Mutating a nanobody against the phosphocarrier protein HPr

The target is HPr, the phosphocarrier protein of the phosphotransferase system, from Coriobacteriaceae.

Target sequence: MLEFSHRIGDPEGLHARPVAQIAAEARKWSSDIIIGCAGRSVSARDLMALMALGAHQGDTLDVIVEGEDERAAAEGIRRALSL

Starting nanobody, numbered sequentially along the chain: QVQLVETGGGLVQPGGSLRLSCTASGFTISERYMRWVRQAPGKGLEWLSGIVGSGGLTTYADSVKGRFTISRDNAKNTLYLQMNSLQPDDTAVYFCAARETPIGSERPGDPPKYYWGQGTQVTVSS

Backbone model:
């Protein structure tokens, strides 16, 4: 299990483009990936649930990655969140 | 005083079932990510299952998927692990853990901290 935090820098927050990129990245990996914000938690594969988080610039996302390929999956999600 | 206490361990035959409980005191488990972990004799910790605060999202290690079910009852402040089709290599001390802060902490770079139980022994033997 790997955990890390990411602060949203995008002025538009967690909008459709980064959400689609995160979901696409999460689907590459066999690991389960949970993204949480303000006490809500969703699967990173679920594009609609990610949108529903409604995260804004300056909010912190917590990421939990669990699985056989968790190290590579976590690296990929870190990159996707940074775009 | 913050405490997690696991119960329901014991001796069971191969193919048998057990239900573990983990009850919290001194804090509420609502809104908290919780997990089950085990330690077999002479081995390190093995993550088994996790559950989000709402209970709507659960995750499992491949080794237990389809056999174990994590659940929570926030009103009773209790986490559960239903274990079916137990085999000798499931023999271990089983621990529950609760994240100290809700998911969405604002401290990047700090490792998340967990409250841990003392563990309950499960032995699967003929």

All structures and binding outcomes here are computed predictions, with no affinity measurements behind them.

1. The mutant with glycine in place of Thr101 and arginine in place of both Gly104 and Ser105, all in the binder's CDR3, is predicted to bind worse than the starting design, which remains the incumbent. Originally, Gly104 hydrogen-bonds through its backbone to target Asp62, Ser105 grazes that aspartate, and Thr101 has no steady partner. Arginine might seem to suit an acidic neighbour, but the mutant cannot be placed reliably, perhaps because long side chains crowd the loop.

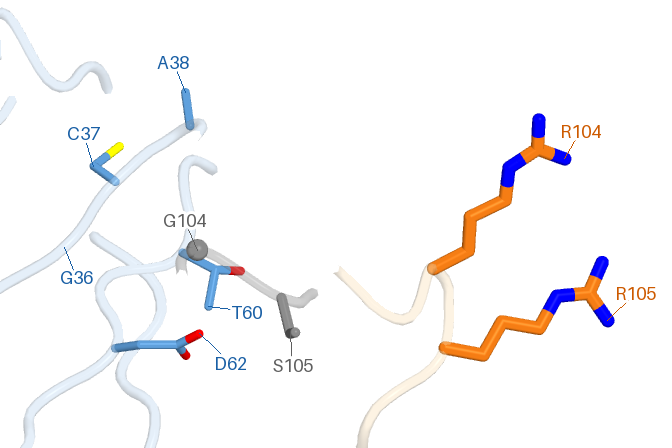
Arginine in place of Gly104 and Ser105, laid onto the earlier pose, with old side chains gray, new ones orange and target residues, including Ala38 and Asp62, blue. Only one of the repeated predictions is pictured each time, with dashes for its possible hydrogen bonds; the text goes by what most predictions agree on, which may be fewer bonds.

2. With threonine in place of Gly104 and tyrosine in place of Ser105, predicted binding is weaker than the incumbent's. No dependable pose emerges to show whether the backbone bond to target Asp62 survives. Neither new residue is charged, which suggests that bulk, or the loss of glycine's backbone freedom, is the trouble.

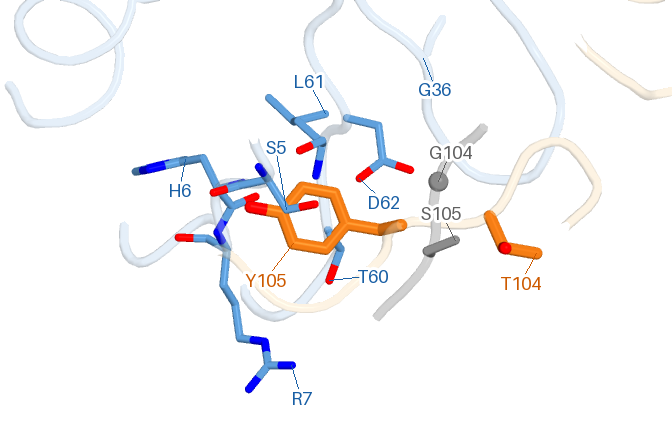
Threonine in place of Gly104 and tyrosine in place of Ser105, laid onto the earlier pose near target Ser5, Thr60 and Asp62.

3. If we put phenylalanine in place of Tyr33 in CDR1 and serine in place of Glu106 in CDR3, binding is expected to improve. Phe33 still rests against target Ile64, though it gives up tyrosine's hydrogen bond to target Glu66. Glu106 only brushes target Thr60, whereas Ser106 hydrogen-bonds to target Asp62, and removing a negative charge near that carboxylate plausibly helps too. The two contributions cannot be separated, and both mutations carry forward.

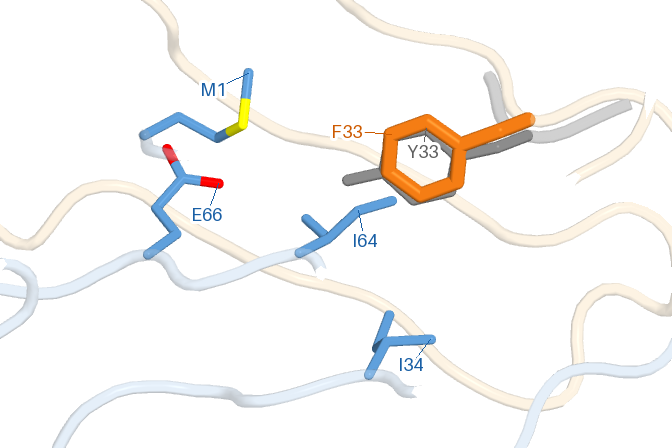
Phenylalanine in place of Tyr33, with target Ile34, Ile64 and Glu66.

4. With leucine in place of Val52 in CDR2, and valine in place of Ser106 and alanine in place of Pro112 in CDR3, the binder is predicted to perform far worse than the incumbent. Leu52 keeps target Ile34 but trades Ser41 for Ile64, and Ala112 still meets target Glu3. Val106 leaves target Asp62 for Ser5, and binder Ser105 also loses its backbone bond to that aspartate. The new contacts probably fail to make up for the loosened hold there.

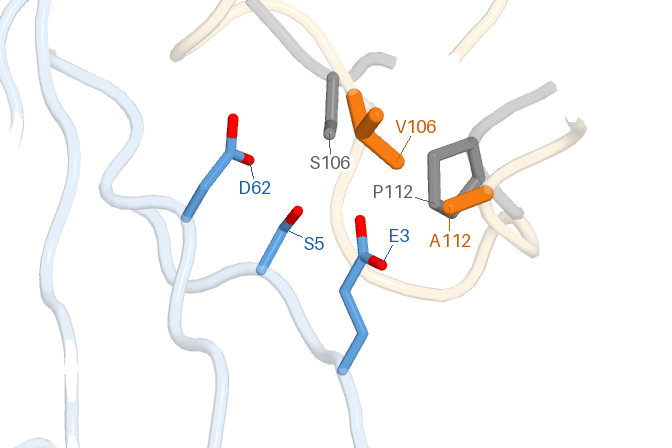
Valine in place of Ser106 and alanine in place of Pro112, with target Glu3, Ser5 and Asp62.

5. For glycine in place of Arg99 and glutamate in place of Pro112, both in CDR3, the computed change in binding is a large decrease. In the incumbent, Arg99 forms salt bridges with target Glu3 and Asp62, and Pro112 lies against that same glutamate. The mutant has no trustworthy placement. Removing a positive charge while adding a negative one likely makes this acidic patch repulsive.

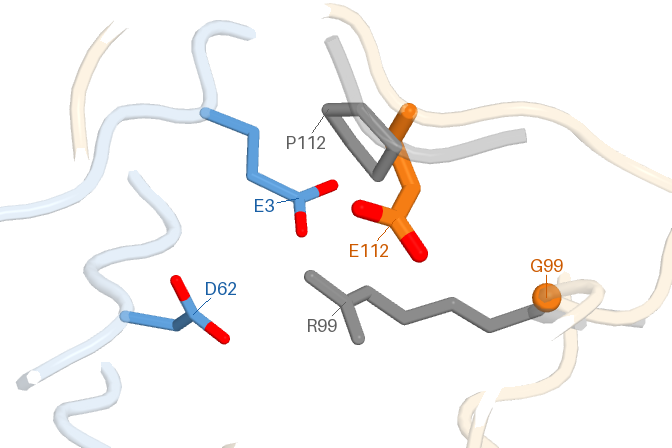
Glycine in place of Arg99 and glutamate in place of Pro112, laid onto the earlier pose near target Glu3 and Asp62.

6. The mutant with isoleucine in place of Arg99 and tyrosine in place of Ile103 in CDR3 is predicted to bind far worse. Ile103 normally sits against target Gly36, Asp62 and Ile64, with a backbone bond to target Gly39. Isoleucine at 99 cannot replace the salt bridges, which may be explanation enough. With the pose unresolved, the tyrosine's share is unknown.

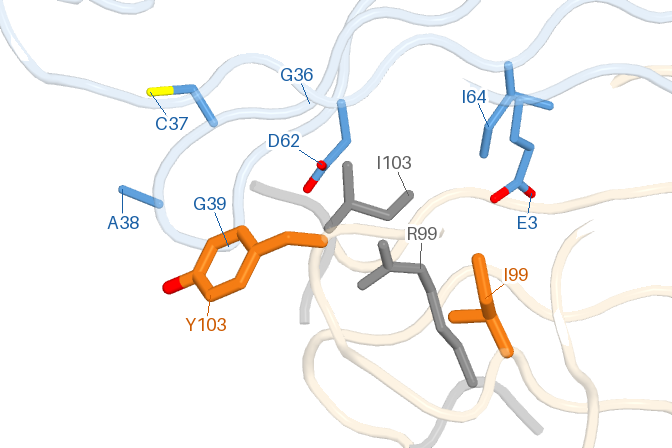
Isoleucine in place of Arg99 and tyrosine in place of Ile103, with target Glu3, Gly36, Asp62 and Ile64.

7. Histidine in place of Arg99 with tyrosine in place of Gly104 gives far weaker predicted binding than the incumbent. Histidine is shorter than arginine and mostly neutral, so it is poorly equipped to span target Glu3 and Asp62. Tyrosine adds a ring where the binder's backbone approaches that aspartate. Either could explain why no convincing complex emerges.

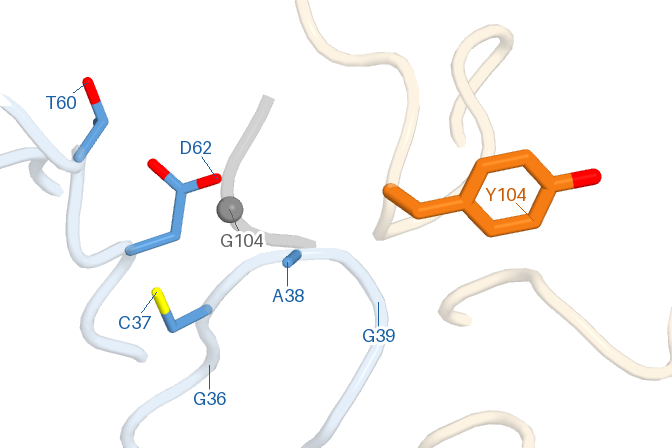
Tyrosine in place of Gly104, laid onto the earlier pose near target Cys37, Ala38 and Asp62.

8. If histidine goes in place of Ile103 and arginine in place of Gly104, binding is expected to suffer. The pose shifts, and His103 only skims target Thr60, abandoning isoleucine's seat. Arg104 leaves target Asp62 for a salt bridge to Asp59 and hydrogen bonds to His56 and the Gln57 backbone. These attractive polar contacts apparently do not repay the loss of the original fit.

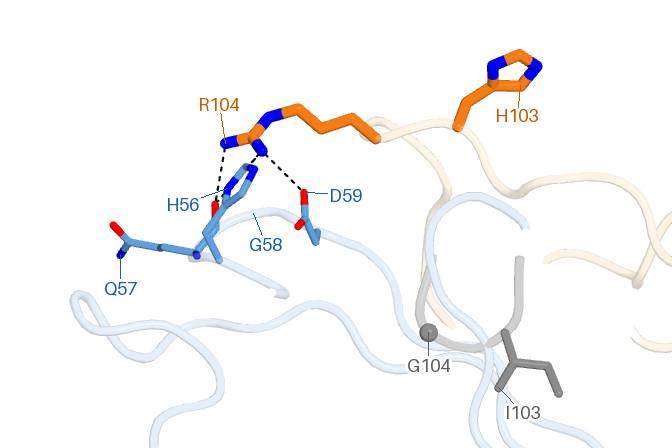
Histidine in place of Ile103 and arginine in place of Gly104, with the old binder laid onto the new pose near target His56, Gln57 and Asp59.

9. With phenylalanine in place of both Ile29 in CDR1 and Ile103 in CDR3, the binder is predicted to outperform the incumbent. Position 29 has no steady target contact before or after. Phe103 loses the backbone bond to target Gly39 but keeps Gly36, Asp62 and Ile64 and extends over Ile34 and Ile35. A broad nonpolar ring covering these strands is the likelier source of the gain, though an indirect effect of Phe29 is possible. Both mutations carry forward.

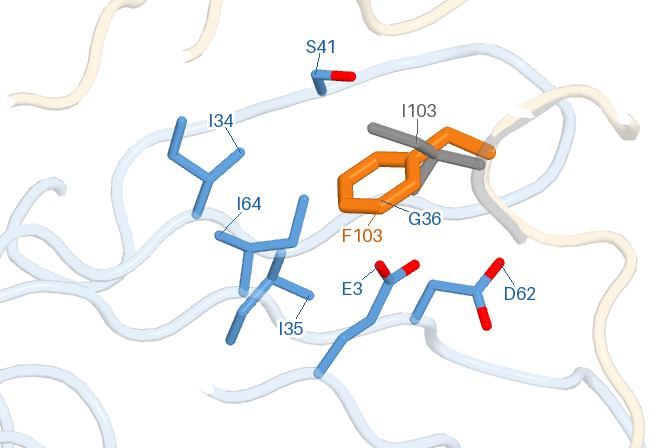
Phenylalanine in place of Ile103, with target Ile34, Ile35, Gly36, Asp62 and Ile64.

10. For arginine in place of Thr101 and serine in place of Pro108, both in CDR3, computed binding is essentially unchanged, and the incumbent stays. Neither residue at 101 engages the target steadily. Pro108 leans on target Arg7, while serine only grazes Arg7 and Thr60. Elsewhere, binder Arg35 switches its salt bridge from target Glu66 to Glu3. The proline contact seems to matter little.

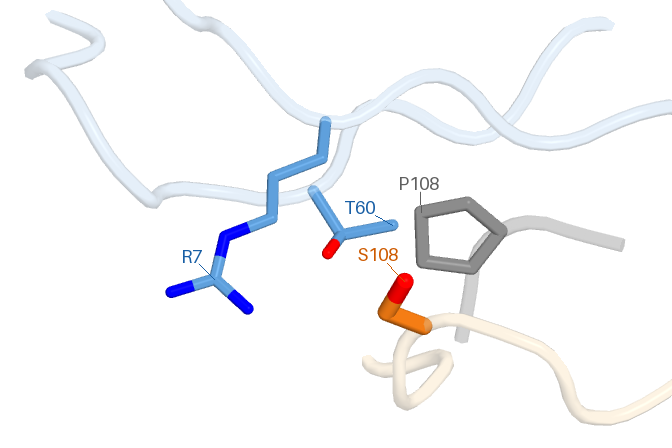
Serine in place of Pro108, with the old binder laid onto the new pose near target Arg7 and Thr60.

11. The mutant with isoleucine in place of Phe103 and arginine in place of Gly104 is predicted to bind far worse. It removes the ring lying across the target's strands and alters the glycine bonded to target Asp62. Earlier incumbents dock with Ile103, so the lack of a reliable pose here points more toward the arginine.

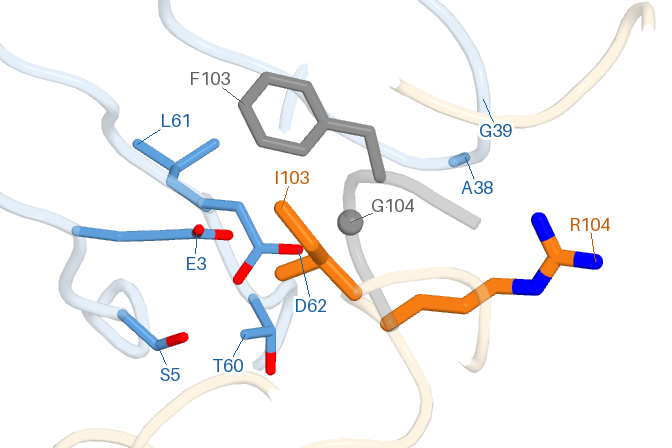
Isoleucine in place of Phe103 and arginine in place of Gly104, laid onto the earlier pose near target Ala38, Gly39 and Asp62.

12. Tyrosine in place of Phe33 with asparagine in place of Val52 gives weaker modelled binding than the incumbent. Tyr33 keeps target Ile64 without recovering its old hydrogen bond to target Glu66. Asn52 hydrogen-bonds to target Ser41 but loses valine's contact with target Ile34, and binder Arg35 loses its salt bridge. Added polarity seems a poor trade beside these isoleucines.

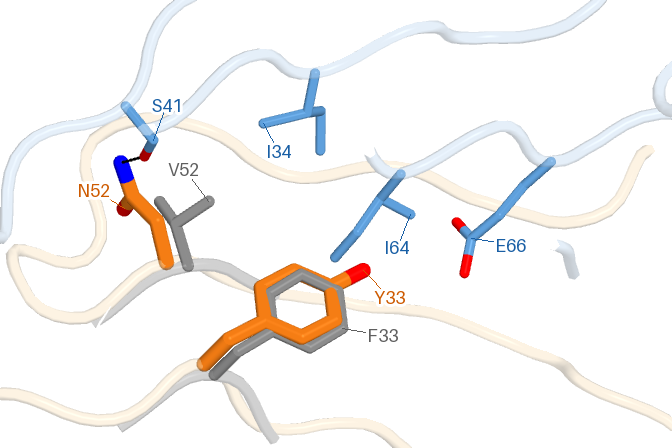
Tyrosine in place of Phe33 and asparagine in place of Val52, with target Ile34, Ser41, Ile64 and Glu66.

13. If we introduce histidine in place of Arg35 in CDR1 and leucine in place of Tyr114 in CDR3, the prediction is impaired binding. Arg35 touches target Met1 and pairs with target Glu66, whereas histidine hardly reaches Met1. Leu114 lacks tyrosine's hydrogen bond to target Glu3, and binder Thr59 loses its own to Glu66. The likely cost is that polar bonds disappear with nothing in return.

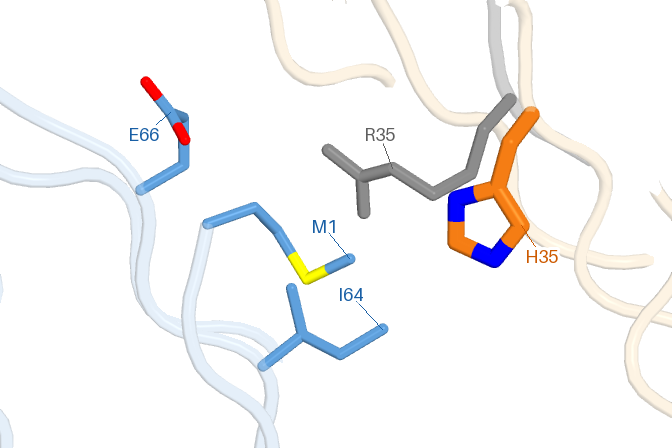
Histidine in place of Arg35, with target Met1, Ile64 and Glu66.

14. With valine in place of Phe33 and histidine in place of Arg99, the binder is expected to perform worse than the incumbent. Val33 still reaches target Ile64, but His99 only brushes target Glu3, and the salt bridges to Glu3 and Asp62 are gone. That loss is the more evident cause, although the smaller side chain at 33 may contribute.

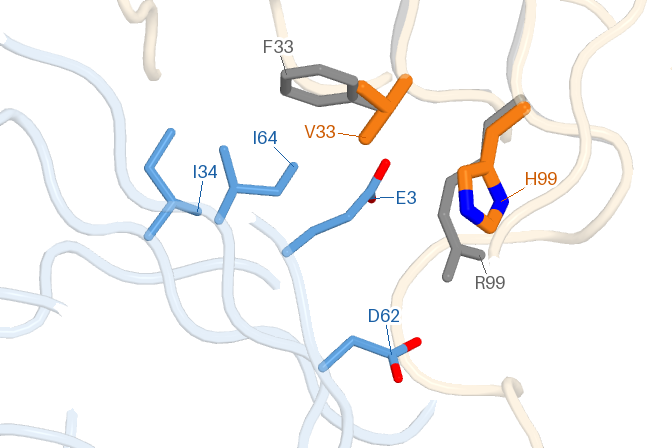
Valine in place of Phe33 and histidine in place of Arg99, with target Glu3, Ile34, Asp62 and Ile64.

15. For tryptophan in place of Phe103, leucine in place of Gly104 and phenylalanine in place of Ser106, the predicted change is a large drop in binding. Each original residue contacts target Asp62, and each replacement is bigger, with Phe106 also lacking serine's hydroxyl. The mutant finds no dependable pose, plausibly because this stretch of CDR3 no longer fits against the strand.

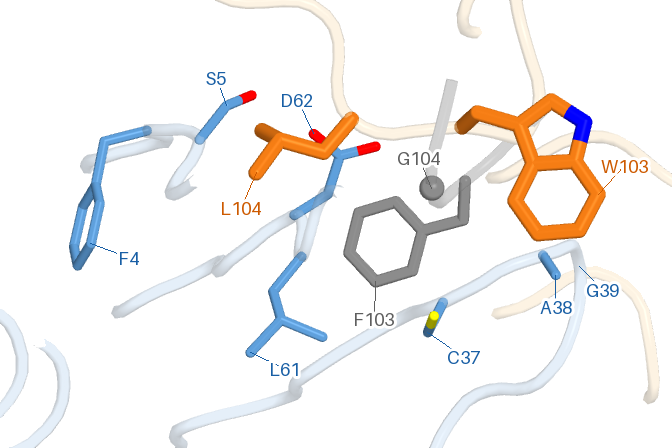
Tryptophan in place of Phe103 and leucine in place of Gly104, laid onto the earlier pose near target Ser5, Ala38 and Asp62.

16. The mutant with lysine in place of Phe103, glutamate in place of Ser105 and alanine in place of Pro112 is predicted to bind far worse. Its placement is uncertain, so we can only reason from the incumbent. Lysine would bring a charge onto largely nonpolar surface, and glutamate would put an acid where the Ser105 backbone bonds to target Asp62. Alanine keeps the contact with target Glu3 in mutant 4, but that mutant also fares badly, so it cannot be cleared.

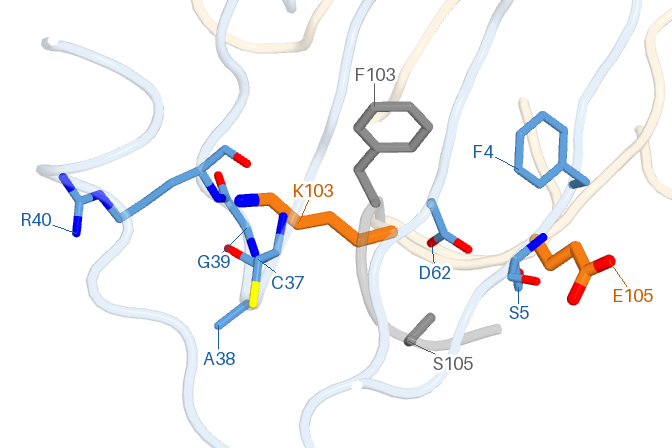
Lysine in place of Phe103 and glutamate in place of Ser105, laid onto the earlier pose near target Ser5, Gly39 and Asp62.

17. If we put phenylalanine in place of Arg35, arginine in place of Thr101 and tyrosine in place of Arg107, binding is expected to improve. Phe35 gives up the salt bridge to target Glu66 but keeps Met1 and adds Ile64, while binder Phe33 gains target Ile34. Binder Thr59 loses its hydrogen bond to Glu66, as with His35, but here new nonpolar contact may outweigh the losses. In CDR3, Arg107's glancing contact with target Ser5 goes, and neither Arg101 nor Tyr107 has a steady partner, though indirect effects remain possible. All three mutations carry forward.

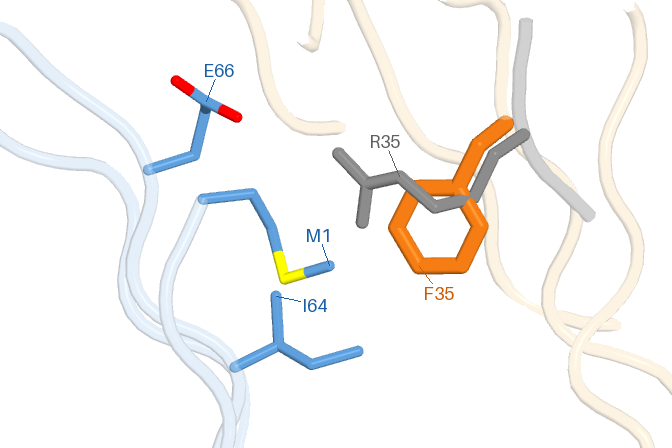
Phenylalanine in place of Arg35, with target Met1, Ile64 and Glu66.

18. With serine in place of Phe103 and arginine in place of Ser106, the binder is predicted to perform far worse than the incumbent. Phe103 by now covers target Ile34 to Gly36 and Asp62 to Ile64, a surface serine is too small to span. Arginine, despite its charge, may be too long to reproduce Ser106's close hydrogen bonding to target Asp62. No reliable pose is available to distinguish these explanations.

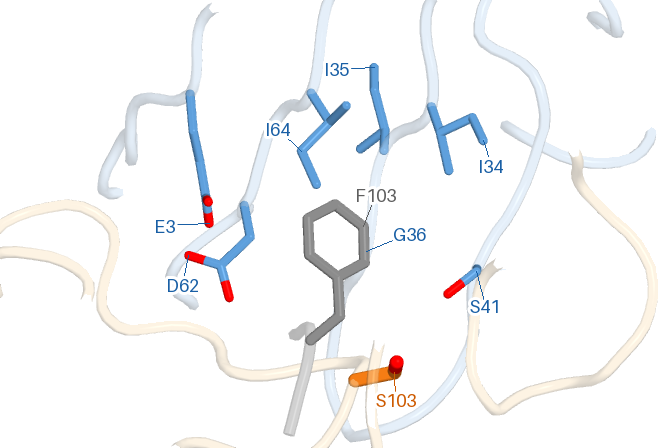
Serine in place of Phe103, laid onto the earlier pose near target Ile34, Gly36, Asp62 and Ile64.

The best design overall is mutant 17, which has a confidently modelled interface and is predicted to bind far better than the start. It carries phenylalanine in place of Ile29, Tyr33, Arg35 and Ile103, arginine in place of Thr101, serine in place of Glu106 and tyrosine in place of Arg107.

Final sequence: QVQLVETGGGLVQPGGSLRLSCTASGFTFSERFMFWVRQAPGKGLEWLSGIVGSGGLTTYADSVKGRFTISRDNAKNTLYLQMNSLQPDDTAVYFCAARERPFGSSYPGDPPKYYWGQGTQVTVSS

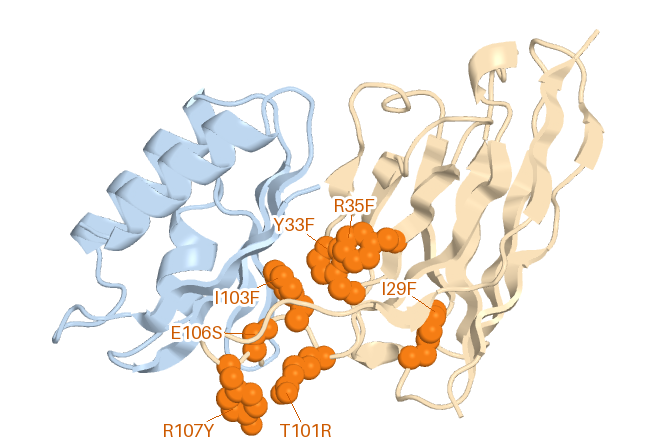
The whole final complex, with the target pale blue, the binder pale orange and side chains that differ from the start as orange spheres.

Against this target, the predictions favor nonpolar cover for the surface around its Ile34, Ile64 and Met1. The binder supplies that with phenylalanines at 33, 35 and 103, supported by Val52 and Leu57 in CDR2 and framework Trp47. Polar bonds to target Glu66 appear expendable when nonpolar contact grows in exchange.

At the acidic patch of target Glu3 and Asp62, the predictions favor arginine at binder position 99 to bridge the carboxylates, with Pro112 and Tyr114 beside the glutamate. They also favor small residues, Gly104, Ser105 and Ser106, whose backbone can hydrogen-bond to the aspartate. Binder positions 29, 101 and 107 make no steady contact and show no clear preference.

Since every mutant combines mutations, these preferences are inferences. Still, every mutant that replaces Arg99 or Gly104 is predicted to bind worse, and the predictions likewise argue against polar or charged residues at 103 and bulky or acidic ones at 105 and 106.